The target is an enoyl-CoA hydratase from Actinomycetota.

Target sequence: MPLNNFRSRRLRRFVGHCFTGGLEFALACDLLVAAESTKLGDTHGQWGLVPIWGMSRRLPERVGRSTAKELMFTSRRITGSQAAEIGLVDHAVPDDDLDSFVDSLAGEICENSWDTNRIVKKLIAGGDERSREESLLWERTQPFGMPRDMQERMNRGR

Starting minibinder sequence: GRVVAIYIPTDDDDDPELRELFAMEPLYELEFIVRNNPELMPIYQKLAKRMDDPKMVKMYASDEFREFVEEVKKLDPEERRERLEAFVKKYLN

This is the structural model for those sequences.
Amino acid sequence: MPLNNFRSRRLRRFVGHCFTGGLEFALACDLLVAAESTKLGDTHGQWGLVPIWGMSRRLPERVGRSTAKELMFTSRRITGSQAAEIGLVDHAVPDDDLDSFVDSLAGEICENSWDTNRIVKKLIAGGDERSREESLLWERTQPFGMPRDMQERMNRGR
Amino acid sequence: GRVVAIYIPTDDDDDPELRELFAMEPLYELEFIVRNNPELMPIYQKLAKRMDDPKMVKMYASDEFREFVEEVKKLDPEERRERLEAFVKKYLN
Repeated sequence: MPLNNFRSRRLRRFVGHCFTGGLEFALACDLLVAAESTKLGDTHGQWGLVPIWGMSRRLPERVGRSTAKELMFTSRRITGSQAAEIGLVDHAVPDDDLDSFVDSLAGEICENSWDTNRIVKKLIAGGDERSREESLLWERTQPFGMPRDMQERMNRGR
Repeated sequence: GRVVAIYIPTDDDDDPELRELFAMEPLYELEFIVRNNPELMPIYQKLAKRMDDPKMVKMYASDEFREFVEEVKKLDPEERRERLEAFVKKYLN
């Protein structure tokens, strides 16, 4: 069943399994929270397939090249707890706590300026296309302008 | 167990990455359905490779395609093959 945890333009959440295409889907998102007991894996090699949705780039970005190769060469399954230990997911929590943990995290994100959040995401992505020095200079140009809600938020005094 | 993925939209009106996520979601469910079937996996692969075509991305992200995947879930393996082949013939030819 496709579960789309759709909410406002500020944040989307998706729930699903993280095997092969599902893992590539998850890696294309921003933050990952796993139940400790869930299983994750790249099973492309089990079936004689190769990634076409970004695994070869995004998996090493999260776990490092050697760990990514081992996961991809073996097609082994790991638990949510193991995934958090190696950086494949950002958090692993007890299964019964997953929804409340995600609600709390989403609440913190949504209290922040959405314009800041989206601009920071774009700055990180754009920086990846540049050398380190170039990315820092590019950031200073404010390529996406100022957050539209800056004045409103300063008036809140918080 | 489950994994929850959080995505921060980057634009008010048009977010190509989010559109791709909506297209990928029913496709990876279809992949899961057929992953143990060597007759069905090649058919799935033809569909999955079309993510480079914006028209197909829109099709995969549509409610129509999601309903198609839900229908395929209910079918036995031979009926799945026939239904998938018919879809390929209609939309990829």

All structures and binding changes here are computed predictions, not experimental observations.

## Step 1: positions 32 and 45

Is F32Y+Q45Y predicted to bind more strongly or more weakly than the starting design? More strongly, so it becomes the baseline. In the binder's second helix, Y45 keeps glutamine's contact with target L49, reaches target I52 and hydrogen-bonds to the target's V50 backbone. A ring plausibly suits this greasy loop, though Y32, still against target H17, may also contribute.

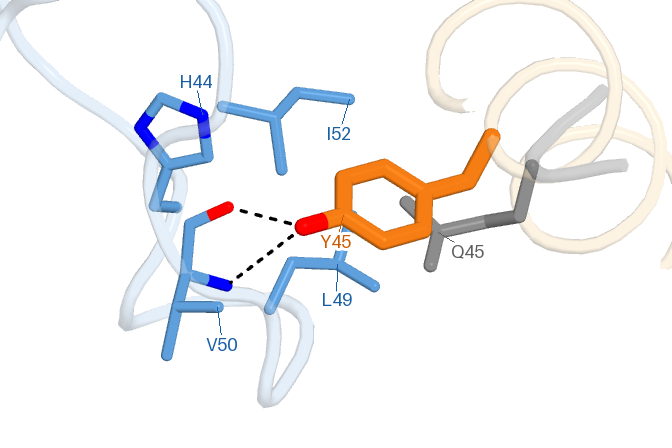
Q45Y beside target L49, V50 and I52, with the old side chain gray, the new one orange and target residues blue. These views use one predicted model apiece and draw its polar contacts as dashes; only those that persist from model to model count as bonds in the text.

## Step 2: positions 1 and 7

Should I prioritize G1W+Y7F? No, predicted binding falls. Binder W1 merely keeps glycine's backbone hydrogen bond to target T38, while F7, on the binder's strand, meets target R12 and C29 as tyrosine does. Small contact changes elsewhere do not clearly explain the decline.

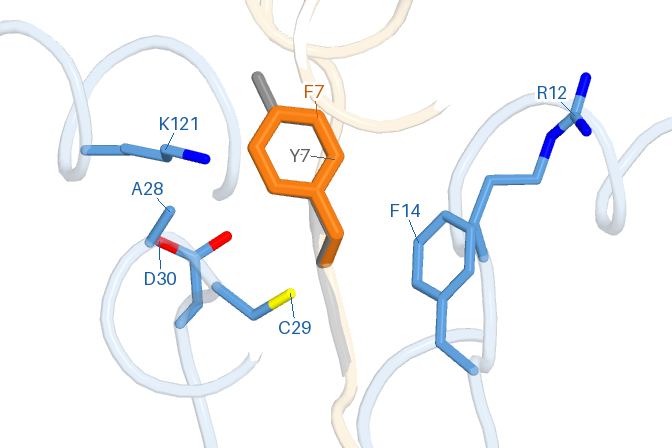
Y7F with target R12, C29 and D30.

## Step 3: positions 5 and 11

Does A5M+D11E leave modelled binding better or worse than the baseline? Better, and both substitutions carry forward. On the binder's strand, alanine's side chain reaches only target C29, whereas methionine also meets F14, G16, F25, A26 and L32, apparently filling a hydrophobic pocket. In the following loop, E11 trades a faint touch on target W114 for a salt bridge to target K122. Either could be responsible.

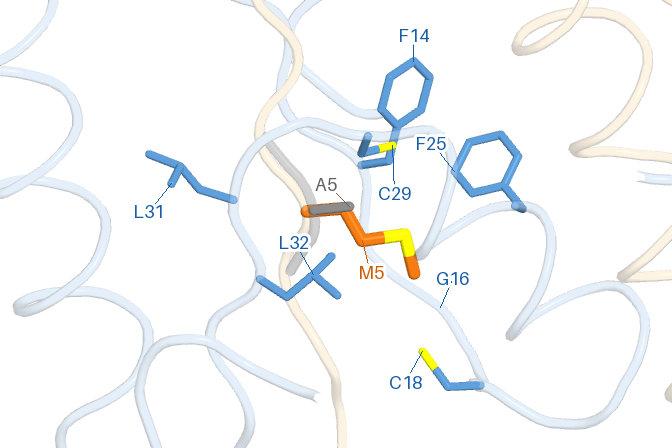
A5M among target F14, G16, F25, C29 and L32.

## Step 4: positions 7 and 9

Does Y7A+P9T retain less predicted affinity than the baseline? Yes, it retains less. Binder A7 preserves the backbone pairing with target R12. In the loop, T9 adds hydrogen bonds to target R10 and W114 but loses proline's contact with target L11. The new bonds may not repay the loss of proline's rigidity and packing.

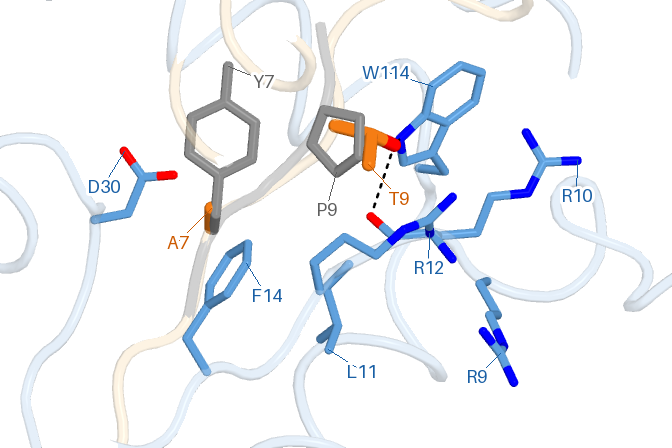
P9T and Y7A near target R10, L11, R12 and W114.

## Step 5: positions 25 and 44

Is it true that E25S+Y44W and the baseline are expected to bind about equally? No, the variant is predicted to bind far worse. In the binder's first helix, S25 keeps target F25 but exchanges target F14 for L3. Binder residue 44 only grazes target W53 with either ring. These modest changes do not explain so large a drop.

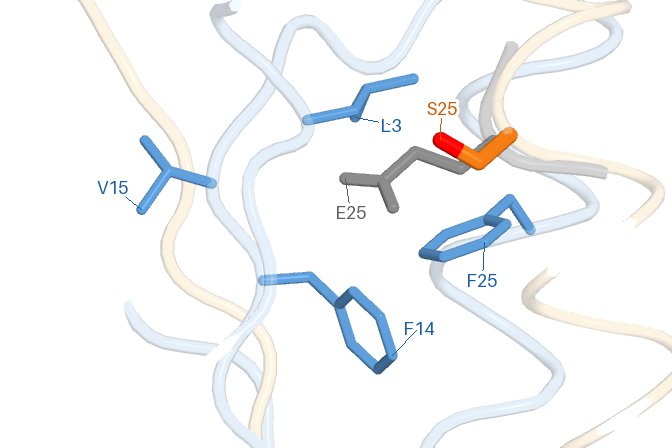
E25S with target L3, F14 and F25.

## Step 6: positions 28 and 42

Is Y28S+P42H a stronger or weaker binder in the model? Stronger, making it the new baseline. Serine gives up most of binder Y28's contact with target G21, G22, F25 and W53, while binder E31 gains contact with G21 and a hydrogen bond to G22's backbone. Binder H42 rests against target W47 and bonds to its backbone, where proline has no lasting contact. Reduced crowding, the new anchor or both may account for the gain.

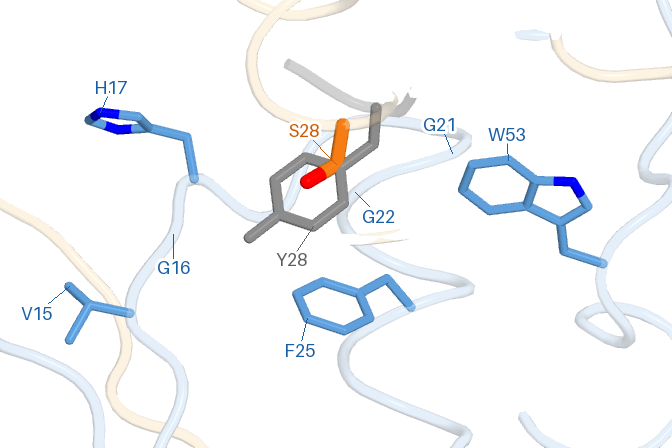
Y28S near target G21, G22, F25 and W53.

## Step 7: positions 5 and 10

Does M5K+T10D deserve priority? Not particularly, as predicted binding is about unchanged and the baseline stays. Binder K5 keeps most of methionine's pocket contacts and hydrogen-bonds to the backbones of target G16 and H17, perhaps offsetting the cost of burying a charge. Binder D10 forms salt bridges with target R118 and K122, but E11 loses its own to K122.

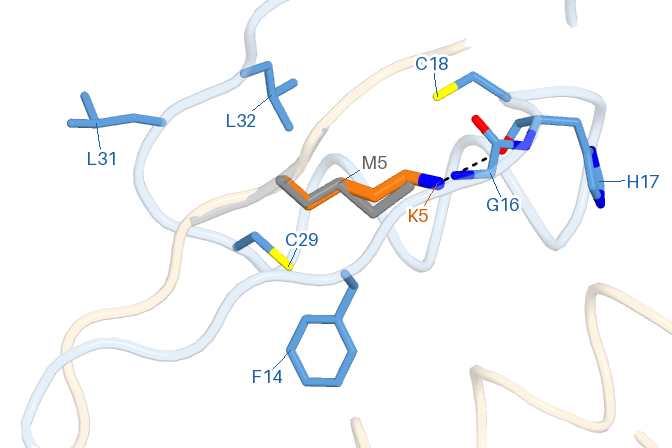
M5K among target F14, G16, H17, C29 and L32.

## Step 8: positions 7 and 45

Does Y7F+Y45F make computed binding better or worse? Neither, it looks about equal. Binder F45 still lies against target L49 and I52 without the hydrogen bond to V50, suggesting that the ring matters more than the hydroxyl. F7 keeps its backbone pairing with target R12, and its apparent tolerance here casts suspicion on G1W in step 2.

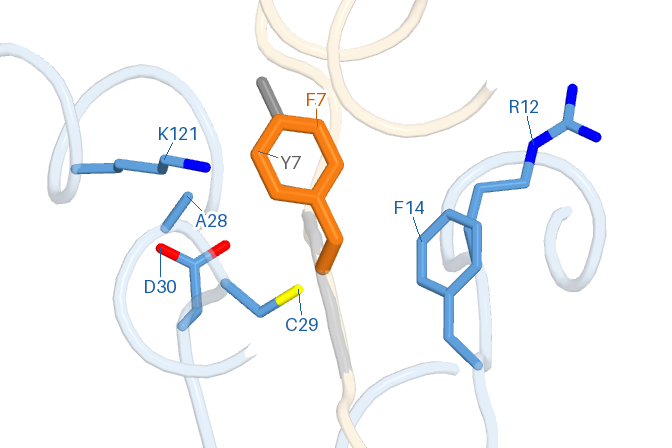
Y7F with target R12, F14 and D30.

## Step 9: positions 18 and 27

Does L18A+L27F hold less predicted affinity than the baseline? Yes, it holds less. In the binder's first helix, alanine loses leucine's contacts with target R12 and F14, while F27 meets target W53 just as L27 does. Lost hydrophobic cover at 18 is the likelier cause, though it is not tested alone.

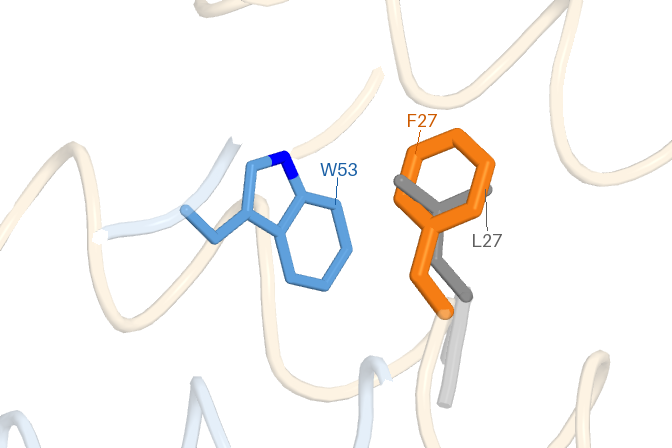
L27F beside target W53.

## Step 10: positions 10 and 18

True or false: T10E+L18N is modelled to bind about as well as the baseline? False, it fares far worse. Binder N18 loses target R12 and F14, and E10 drops target R118 without forming salt bridges to K121 or K122. The binder also shifts, breaking backbone bonds to target G16 and T38. Together with step 9, this suggests that position 18 needs a sizeable hydrophobic side chain.

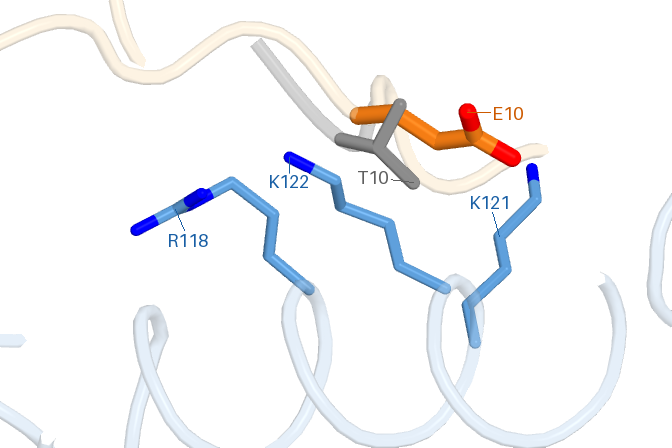
T10E near target R118, K121 and K122.

## Step 11: positions 11 and 12

Is E11R+D12S expected to be stronger or weaker than the baseline? Neither, it is about on par. These binder loop residues lose their salt bridges to target K122 and R148, along with contact with target W114. The charge pairs seem dispensable, perhaps because water competes for them, which points toward A5M as the main contributor in step 3.

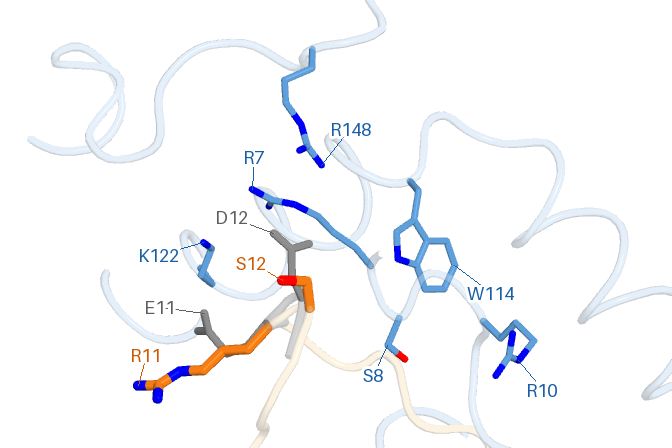
E11R and D12S near target W114, K122 and R148.

## Step 12: positions 2 and 4

Is R2M+V4I worth prioritizing? There is no particular reason, since predicted binding stays about level. Binder M2 adds target G16 and H17 to arginine's contact with V15, and I4 adds target R13 to valine's L98 and V102. Both keep their backbone pairing, with target A35 and V33 respectively, which may matter more than the extra contact.

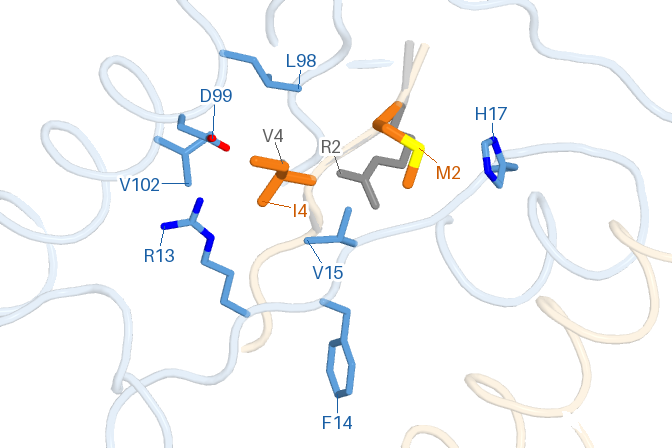
R2M and V4I with target R13, V15, H17, L98 and V102.

## Step 13: positions 7 and 45

Does Y7A+Y45F leave predicted binding better or worse? Neither, it is about equal to the baseline. Binder F45 again keeps target L49 and I52 while losing the bond to V50, and A7 still pairs with target R12. Position 7 appears to work through its backbone, making P9T the likelier liability in step 4.

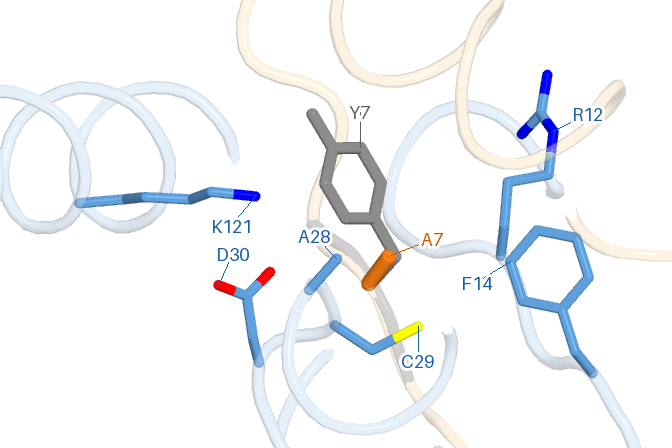
Y7A with target R12, F14 and D30.

## Step 14: positions 1 and 31

Does G1H+E31T retain less affinity in the model? Yes, less than the baseline. Binder H1 adds a backbone hydrogen bond to target H17. In the first helix, T31 keeps target T20 but loses glutamate's hydrogen bonds to the backbones of target G21 and G22. Threonine is probably too short to reach them, although replacing G1 could also be costly.

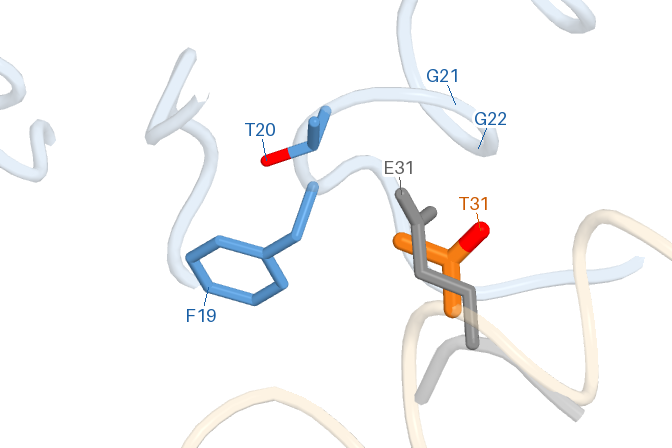
E31T near target T20, G21 and G22.

## Step 15: positions 3 and 31

Is it true that V3I+E31M about matches the baseline in predicted binding? No, it is far worse. On the binder's strand, I3 adds target T38 and L40 to valine's C18 and A34. Binder M31 touches target T20 but cannot replace glutamate's bonds to G21 and G22. That loss, shared with step 14, implicates position 31, though crowding by isoleucine remains possible.

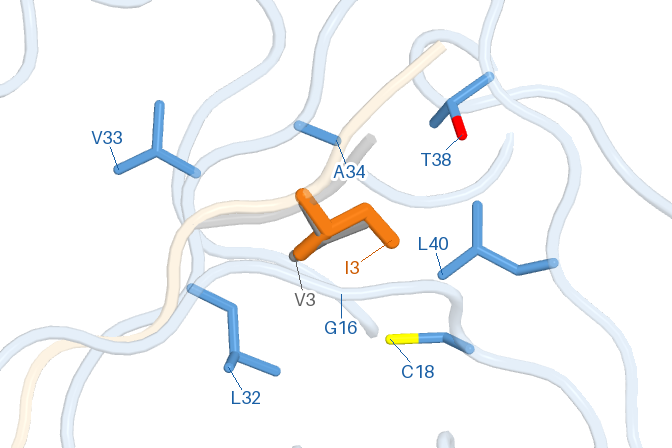
V3I among target C18, A34, T38 and L40.

## What does this target want from a binder?

The best design is the baseline from step 6, which carries A5M+D11E+Y28S+F32Y+P42H+Q45Y and is predicted to bind far better than the start.

Final sequence: GRVVMIYIPTEDDDDPELRELFAMEPLSELEYIVRNNPELMHIYYKLAKRMDDPKMVKMYASDEFREFVEEVKKLDPEERRERLEAFVKKYLN

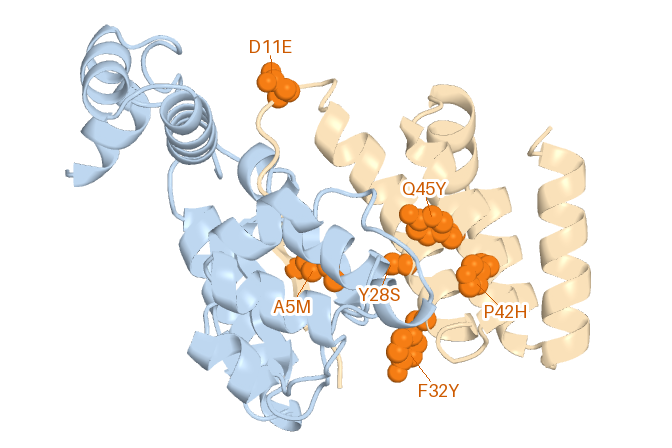
The final complex, with the target pale blue, the binder pale orange and side chains that differ from the start as orange spheres.

The predictions favor a binder strand, around positions 3 to 7, that pairs its backbone with the target's R12 to G16 and D30 to V33 stretches. Position 5 suits a long side chain in the pocket by target F25 and L32. On the binder's helices, they favor leucine at 18 against target F14, glutamate at 31 to bond to target G21 and G22, and an aromatic ring at 45 against target L49 and I52. Serine at 28 is favored together with histidine at 42, which meets target W47.

Binder positions 2, 4, 7, 11 and 12 look tolerant, and extra salt bridges from the loop bring no evident predicted gain. The predictions argue against small or polar residues at 18, losing the hydrogen bonds at 31, and the E25S+Y44W combination. They also lean against replacing P9 or enlarging G1. Since every substitution comes in a pair, these single-position preferences remain inferences.